The target was a DUF3024 domain-containing protein from Hyphomicrobiales.

Target sequence: MAATMLGMSMGGKAQPNDLDKRRVERALKTRRRYRYVEPAVQPVPGGYRIESACCSRNIDPDGGIVDIALLLFDEEQGQWDLFRKDHGKGLWAWDCRHARLSAVLDVLTFDEHRKFWQ

Starting nanobody, numbered sequentially along the chain: QVQLVESGGGLVQAGDSLRLSCAASGRTFDLRIMAWFRQAPGKEREFVAAIKLSSGSTYYADSVRGRFTISKDNAKNTVNLRMNSLKSEDTAIYYCAALDTSVRSAIRYPIIYGYWGQGTQVTVSS

In silico complex, binder last:
């Protein structure tokens, strides 16, 4: 409430913005899997939606565009939320949160358990 | 797997009150948050209010704070929006939405919500 009176953003830059969009795009180039497709980073209110051509017949046998991840910034807490797409339910599922964009991007690009790049 | 049905919309005069209801049916056990959004002609869908179903904690857009009240009726799986001191700027289609994950500020973004009602029109004439 006090931050609203002063017009100040709590804990970070307004989202989305061009600088952080480019940071997300750059980080995706370091992903360990599915490097033969070009994922798209779509700015949305509060963050970024990441889409890609589908590389799994189980998710989209026709190879269409699928959701990979959603990044949203919590301005009140200064935290990034990372969501994965639950394709079975067609819903976004919360995965983790970190204060640094780089930290959630590391989770997304390493993807140890194939939760994003399925 | 979850259906949301809004009711209570209509035509009212500026300064009037109106109460919207949203009934949830289906697999409602997993729902964590229910919310109201609205969309005026030519504008993007915007957050109005939300309630966390477990705690009863409420959240409001600045434009409606102090005028609108969101509440829940656990026995009927319904969420209500009491709208007082209505203004012409409140004219919109009001949508009920639900989310099966607990989040904080992301609660305000339509993209995160997996279930939506069909909407109910509220028109405030001056």
């Amino acid at each position: 409430m006090a931050a609203t009176m002063l017009g100040m953003s709590m804990g970070g830059k307004a989202q989305p913005n061009d600088l952080d969009k480019r940071r997300v795009e750059r980080a995706l180039k370091t992903r360990r899997r599915y490097r033969y497709v070009e994922p798209a980073v779509q700015p949305v209110p509060g963050g970024y939606r990441i889409e890609s051509a589908c590389c799994s017949r189980n998710i989209d046998p026709d190879g269409g565009i699928v959701d990979i991840a959603l990044l949203l910034f919590d301005e009140e807490q200064g935290q990034w939320d990372l969501f994965r797409k639950d394709h079975g339910k067609g819903l976004w599922a919360w995965d983790c949160r970190h204060a640094r964009l780089s930290a959630v991007l590391d989770v997304l690009t390493f993807d140890e358990h194939r939760k994003f790049w399925q | 797997q979850v259906q949301l049905v809004e009711s209570g919309g209509g035509l009212v005069q500026a300064g009037d009150s109106l109460r919207l209801s949203c009934a949830a049916s289906g697999r409602t056990f997993d729902l964590r948050i229910m919310a109201w959004f609205r969309q005026a002609p030519g504008k993007e869908r915007e957050f109005v209010a939300a309630i966390k179903l477990s705690s009863g904690s409420t959240y409001y857009a600045d434009s409606v704070r102090g005028r609108f009240t969101i509440s829940k009726d656990n026995a009927k799986n319904t969420v209500n929006l009491r709208m007082n001191s209505l203004k012409s700027e409140d004219t919109a289609i009001y949508y009920c939405a639900a989310l099966d994950t607990s989040v904080r500020s992301a609660i305000r973004y339509p993209i995160i919500y997996g279930y939506w009602g069909q909407g109910t029109q509220v028109t405030v004439s001056s």

Every structure here, and every gain, loss or tie in binding, was estimated by computation rather than measured.

We begin in the binder's CDR3 loop, with S105R and I112V. Ser105 hydrogen-bonded to the target's Asp74, and Ile112 rested against its Phe83. With these changes, the binder was predicted to bind less avidly than the starting design, our reference. Val112 still reached Phe83, but Arg105 gave up the hydrogen bond and lay beside the target's Arg97, where like charges may have repelled. The binder's Tyr109 also lost touch with Pro45, and its Tyr115 with Leu91.

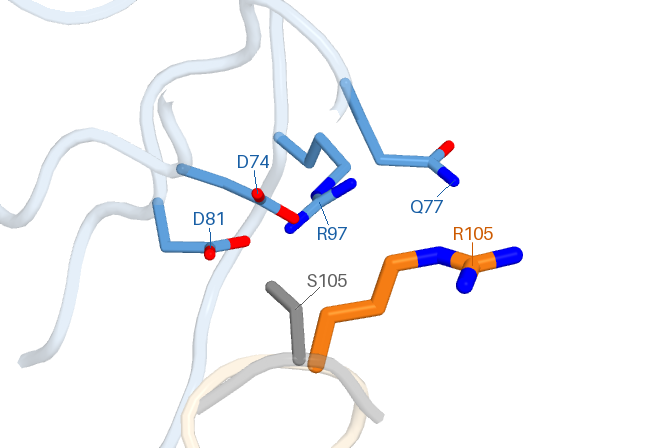
S105R near Asp74 and Arg97, with the old binder laid onto the new pose, the old side chain gray, the new one orange and target residues blue. Only one of the repeated predictions is pictured each time, with dashes for its possible hydrogen bonds; the description keeps to bonds found in a majority of the models.

The next candidate paired R104L with I112Y, replacing an arginine that leaned on the target's Gln77 and the isoleucine on Phe83. The prediction was probably far looser binding than the reference. The binder could not be placed reliably, so there were no new contacts to read. Tyrosine may have been too bulky, though the arginine's removal could also have mattered.

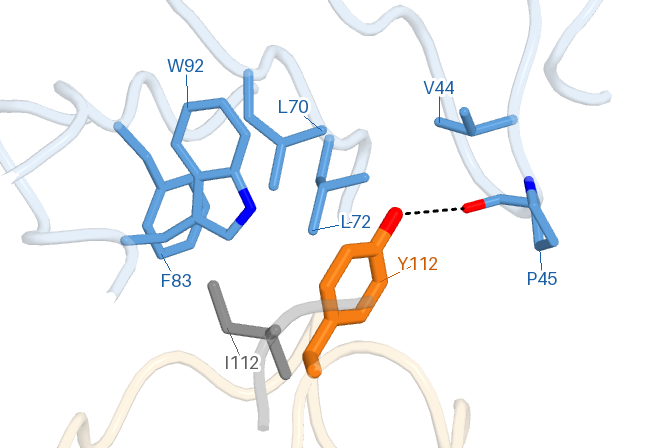
I112Y with the target's Leu70, Leu72, Phe83 and Trp92.

Then came I112L and G114Q, at the Phe83 contact and at a glycine that only grazed the target's Leu91. Binding was expected to decrease relative to the reference. Yet Leu112 touched Leu70, Leu72, Phe83 and Trp92, Gln114 met Leu91, and the binder's Ser105 gained a hydrogen bond to Asp81. Tyr115 came away from Leu91, perhaps displaced by the glutamine. Touching more of the target did not guarantee a better design.

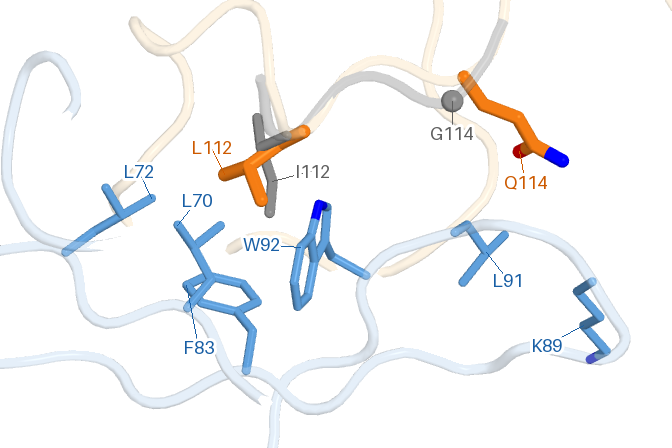
I112L and G114Q among the target's Leu70, Leu72, Phe83, Leu91 and Trp92.

Now consider Y109H and I111L. The binder's Tyr109 lay across Pro45, Gly46 and Leu72, while Ile111 sat on Leu70. With this pair, the model suggested, the binder might well bind far less avidly. His109 kept Leu72 and hydrogen-bonded to the Pro45 backbone, while Leu111 moved to Arg49. Elsewhere in the binder, Ser105 traded Asp74 for Asp81, Val103 left Phe83 and Tyr115 left Leu91. A smaller, more polar ring may have supported the loop poorly.

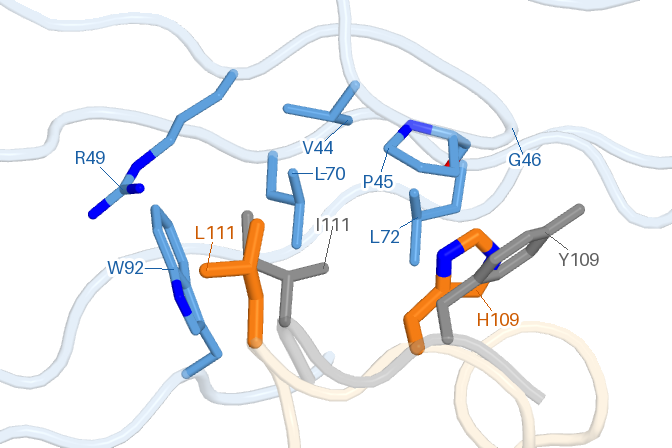
Y109H and I111L near the target's Pro45, Gly46, Arg49, Leu70 and Leu72.

T101R, S105F and R108L arrived together. Thr101 brushed the target's Trp94, Ser105 bonded to Asp74, and Arg108 scarcely reached Glu76. This candidate came out as probably much looser than the reference, with no dependable pose. Phenylalanine has no hydroxyl to offer an aspartate, which was one plausible cost among several.

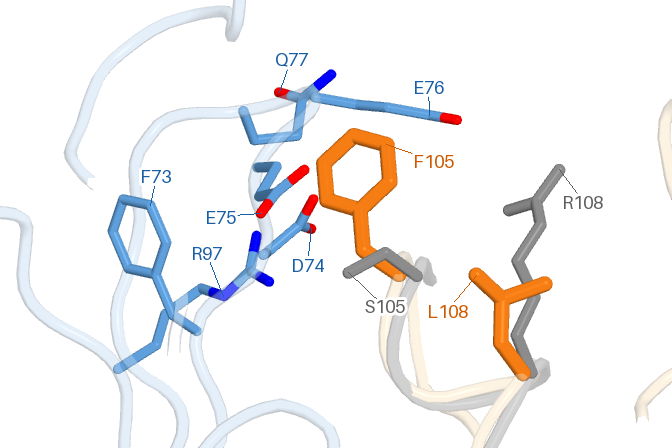
S105F and R108L laid onto the reference pose, near the target's Asp74, Glu76 and Gln77.

T101I and I112N altered the binder's light contact with Trp94 and its packing against Phe83. Expected binding fell steeply, and the complex had no convincing arrangement. Asparagine would put a polar amide against a hydrophobic surface, a likely penalty, although its effect could not be separated from that of Ile101.

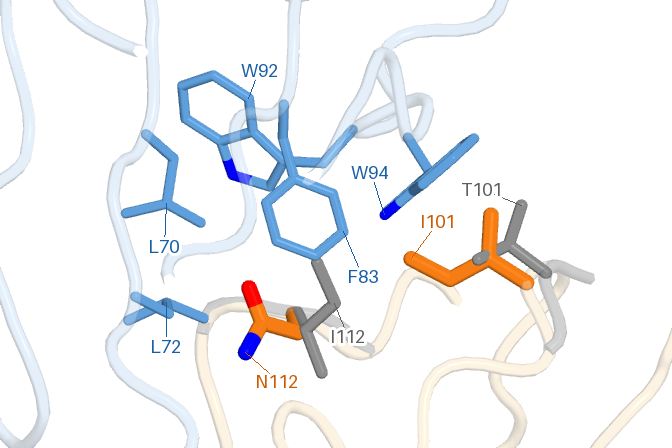
I112N and T101I laid onto the reference pose, with the target's Phe83, Trp92 and Trp94.

Another candidate combined R108E, I111E and G114Q. Ile111 had covered the target's Leu70, whereas Arg108 and Gly114 merely skimmed Glu76 and Leu91. So changed, the binder was predicted to bind much less avidly. Its position was uncertain, but acids seemed ill suited both to leucine's greasy side chain and to the neighborhood of Glu76.

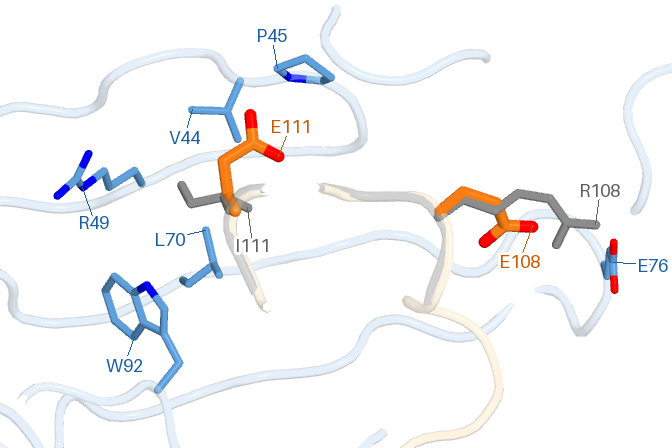
I111E and R108E laid onto the reference pose, near the target's Arg49, Leu70 and Glu76.

Take Y109L, I112T and G114D. These replaced the binder's ring over Pro45, Gly46 and Leu72, its isoleucine on Phe83 and its glycine near Leu91. The computed verdict was probably far looser than the reference. No trustworthy pose emerged. Losing a flat ring while adding polar groups beside hydrophobic residues may have removed too much packing.

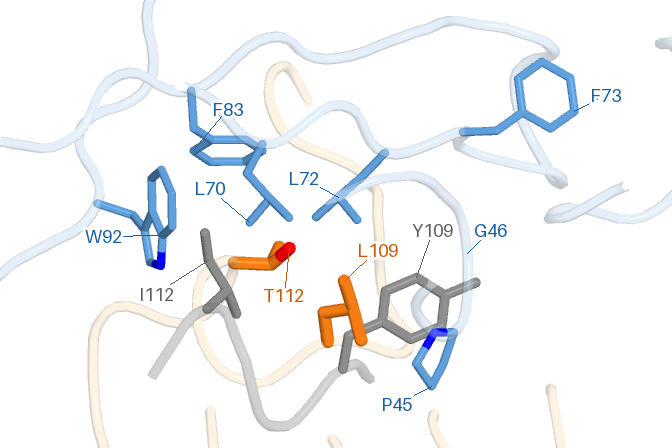
Y109L and I112T with the target's Pro45, Gly46, Leu72 and Phe83.

We turn to I33A, A106V and I107V. Neither Ile33, in CDR1, nor Ile107 had a steady target contact, and Ala106 only just reached Leu72 and Phe83. Binding was expected to increase, and this candidate became the reference, carrying all three changes forward. Val106 settled against Leu72 and Asp74, while Ala33 and Val107 stayed clear of the target. The binder's Thr101 gained a hydrogen bond to the Trp94 backbone and Ile111 reached Arg49, though Ser105 ceased packing against Asp74. Valine plausibly filled space that alanine left empty, but the other changes could have helped indirectly.

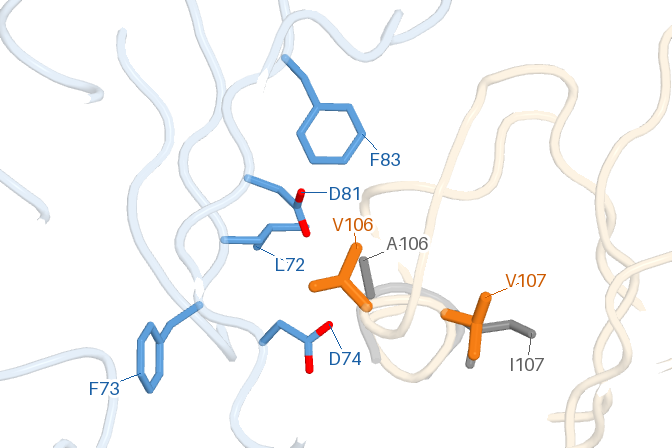
A106V and I107V near the target's Leu72, Asp74 and Phe83.

S102I and G114I followed. The binder's Ser102 rested on Trp94, and Gly114 lay at the edge of Leu91. With both isoleucines, the model suggested, the binder might well bind far less avidly than the new reference. Ile102 hardly reached Trp94, and Ile114 took up Leu91 as Tyr115 lost it. Ile111 also left Arg49. The added bulk may have disturbed the loop's fit.

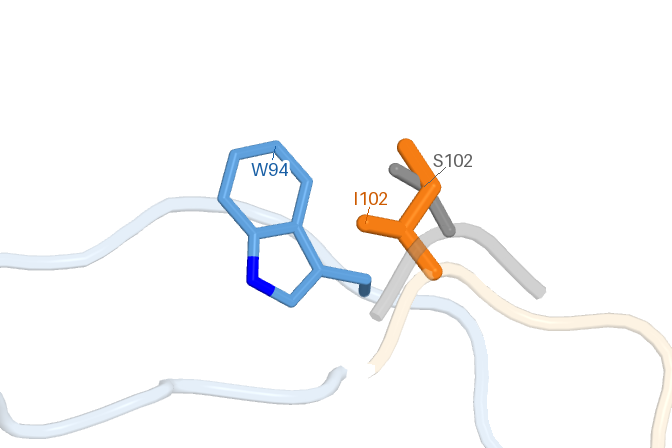
S102I beside the target's Trp94.

Next were V106I and P110E. Val106 sat against the target's Leu72 and Asp74, while Pro110 had no lasting contact. The prediction was probably tighter binding, so both changes were kept in a new reference. Ile106 retained valine's partners and extended to Asp81 and Phe83, while Glu110 stayed off the target. The binder's Ser105 lost its side-chain hydrogen bond to Asp74, and Ile111 let go of Arg49. Fuller packing at 106 was the likeliest explanation, though an effect of Glu110 on the loop remained possible.

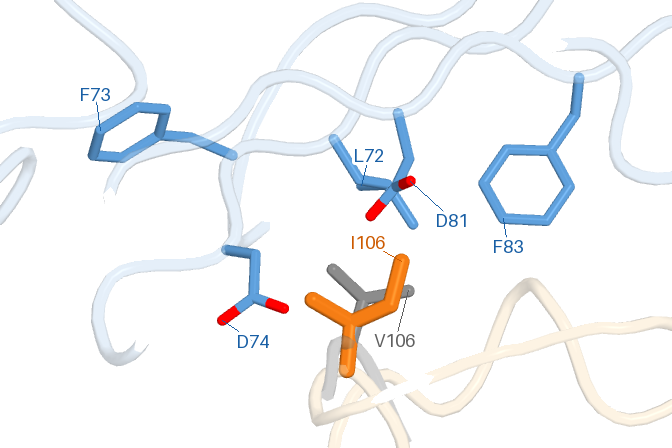
V106I among the target's Leu72, Asp74, Asp81 and Phe83.

S102V and Y109F changed the serine on the target's Trp94 and the tyrosine over Pro45, Gly46 and Leu72. Binding was expected to stay about level, and the reference stood. Val102 and Phe109 preserved those contacts, and the binder's Ser105 regained its bond to Asp74. That suggested the ring at 109 mattered more than its hydroxyl.

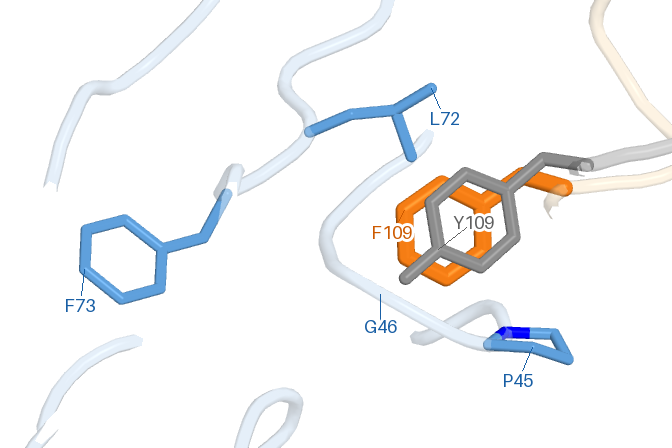
Y109F with the target's Pro45, Gly46 and Leu72.

V103W and Y109V exchanged sizes, at a valine touching the target's Phe83 and at that same tyrosine. With them, the binder was predicted to bind far less avidly. Trp103 went to Trp94, and Val109 held only Leu72. The binder's Ser102 lost Trp94 and Ile106 lost Leu72, although Ser105 recovered its Asp74 bond. Valine seemed too short to cover Pro45 and Gly46, and tryptophan may have crowded its neighbor.

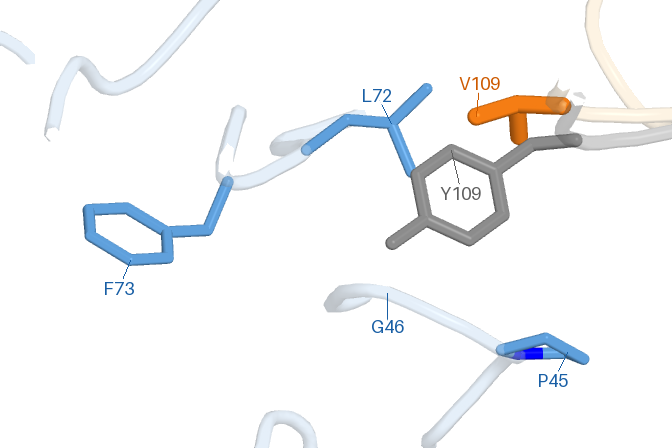
Y109V with the target's Pro45, Gly46 and Leu72.

Now for R104K, S105T and G114Q. In this reference, the binder's Arg104 lay against Arg97 despite their like charges. Ser105 hydrogen-bonded to Glu76 and, through its backbone, to Asp74, while Gly114 grazed Leu91. The candidate was computed to be probably looser than the reference. Lys104 shifted to Trp94, Thr105 to Phe83 and Trp94, and Ile111 picked up Leu72. Gln114 again took Leu91 as Tyr115 withdrew. These mild substitutions apparently rearranged the loop at the expense of its hydrogen bonds.

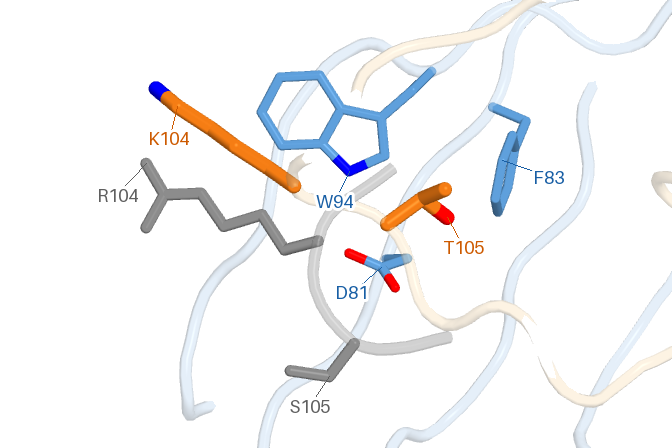
S105T and R104K near the target's Asp81, Phe83 and Trp94, with the old binder laid onto the new pose.

T101L and I111L replaced the threonine bonded to the target's Trp94 backbone and the isoleucine on Leu70. Binding was expected to decrease. Leu101 met Phe83 instead, and Leu111 spread over Val44, Arg49 and Leu70. The binder's Tyr59 bonded to Glu76, Ser105 bonded to Asp74 and Arg104 touched Gln77, but Ser102 and Tyr115 lost their partners. The gains perhaps failed to make up for the lost hold on Trp94.

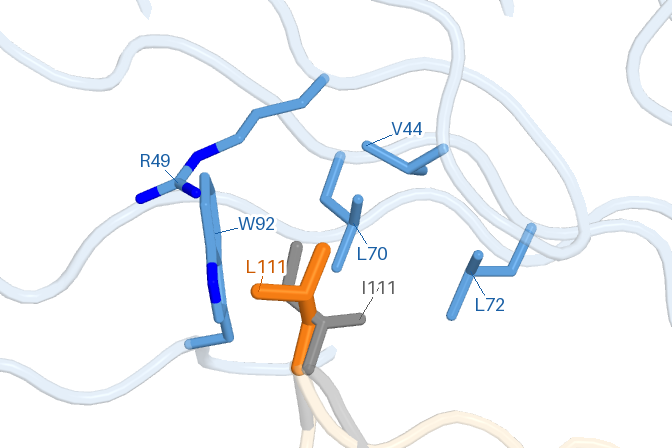
I111L with the target's Val44, Arg49 and Leu70.

Y109M, I112M and Y115L altered the binder's contacts with the Pro45 patch, Phe83 and Leu91, respectively. With these, the model suggested, the binder might well bind much less avidly, and it found no settled position. All the replacements were hydrophobic, so shape and rigidity probably counted as well as greasiness.

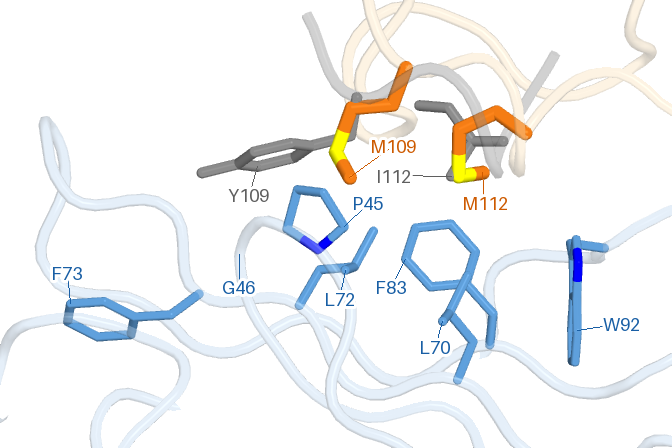
Y109M and I112M near the target's Pro45, Leu72 and Phe83.

T101R, I106E and Y115P replaced the threonine bonded to Trp94, the isoleucine nestled among Leu72, Asp74, Asp81 and Phe83, and the tyrosine on Leu91. The prediction was probably far looser than the reference, with the pose unresolved. Glutamate at 106 would face the target's aspartates, a plausible source of repulsion, though the other changes also removed contacting side chains.

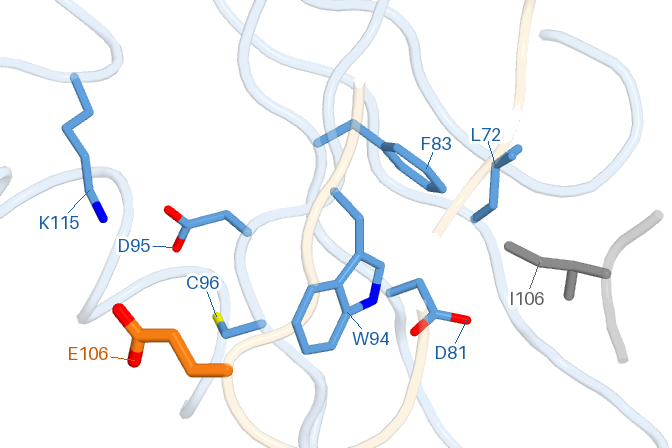
I106E laid onto the reference pose, near the target's Leu72, Asp81 and Phe83.

T101I, I106R and I111L changed the binder's Trp94 hydrogen bond, that same nestled isoleucine and the Leu70 contact. Expected binding dropped sharply, and no placement was credible. Arginine might have complemented the aspartates, but perhaps fitted poorly against Leu72 and Phe83. Its companions left the cause uncertain.

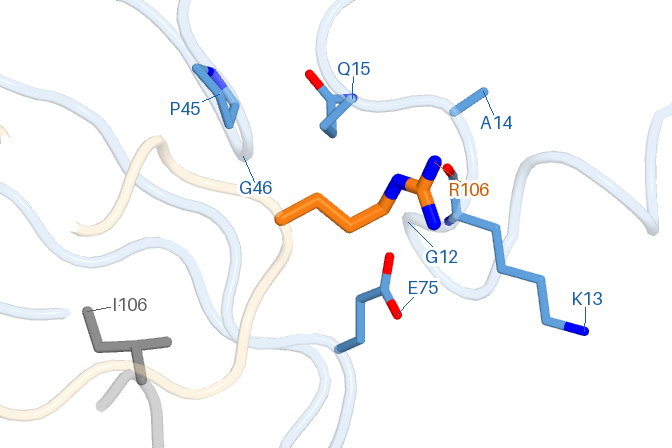
I106R laid onto the reference pose, with the target's Gln15, Pro45, Gly46 and Glu75.

The best design overall was the V106I and P110E candidate, which differed from the start by I33A, A106I, I107V and P110E. It was predicted to bind far better than the starting nanobody, through a confidently modelled interface.

Its sequence was: QVQLVESGGGLVQAGDSLRLSCAASGRTFDLRAMAWFRQAPGKEREFVAAIKLSSGSTYYADSVRGRFTISKDNAKNTVNLRMNSLKSEDTAIYYCAALDTSVRSIVRYEIIYGYWGQGTQVTVSS

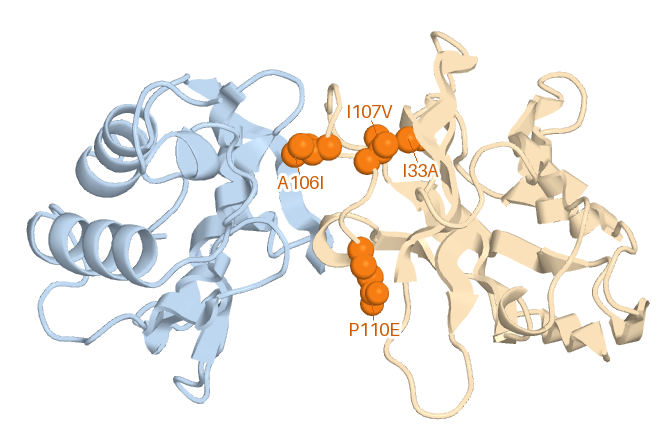
The whole final complex, with the target pale blue, the binder pale orange and side chains that differ from the start as orange spheres.

So what did this target want? The predictions favored a CDR3 lying across the hydrophobic strand residues Leu70, Leu72 and Phe83. They favored a branched hydrophobic side chain at binder position 106, with isoleucine the best tried, supported by Val103 and Ile112 on Phe83 and Ile111 on Leu70. Position 109 suited tyrosine or phenylalanine, covering Pro45, Gly46 and Leu72. Around that core, they favored Thr101 bonding to the Trp94 backbone, a small residue at 102, Ser105 beside Asp74 and Glu76, and Tyr115 on Leu91 with glycine before it.

They disfavored charge at 106 or 111, polar residues at 112, loss of the six-membered ring at 109, and larger side chains at 101, 103, 105 or 114. Even conservative swaps at 111 and 112 appeared only in candidates predicted to be weaker. Because the changes always came in groups, each of these preferences remained an inference.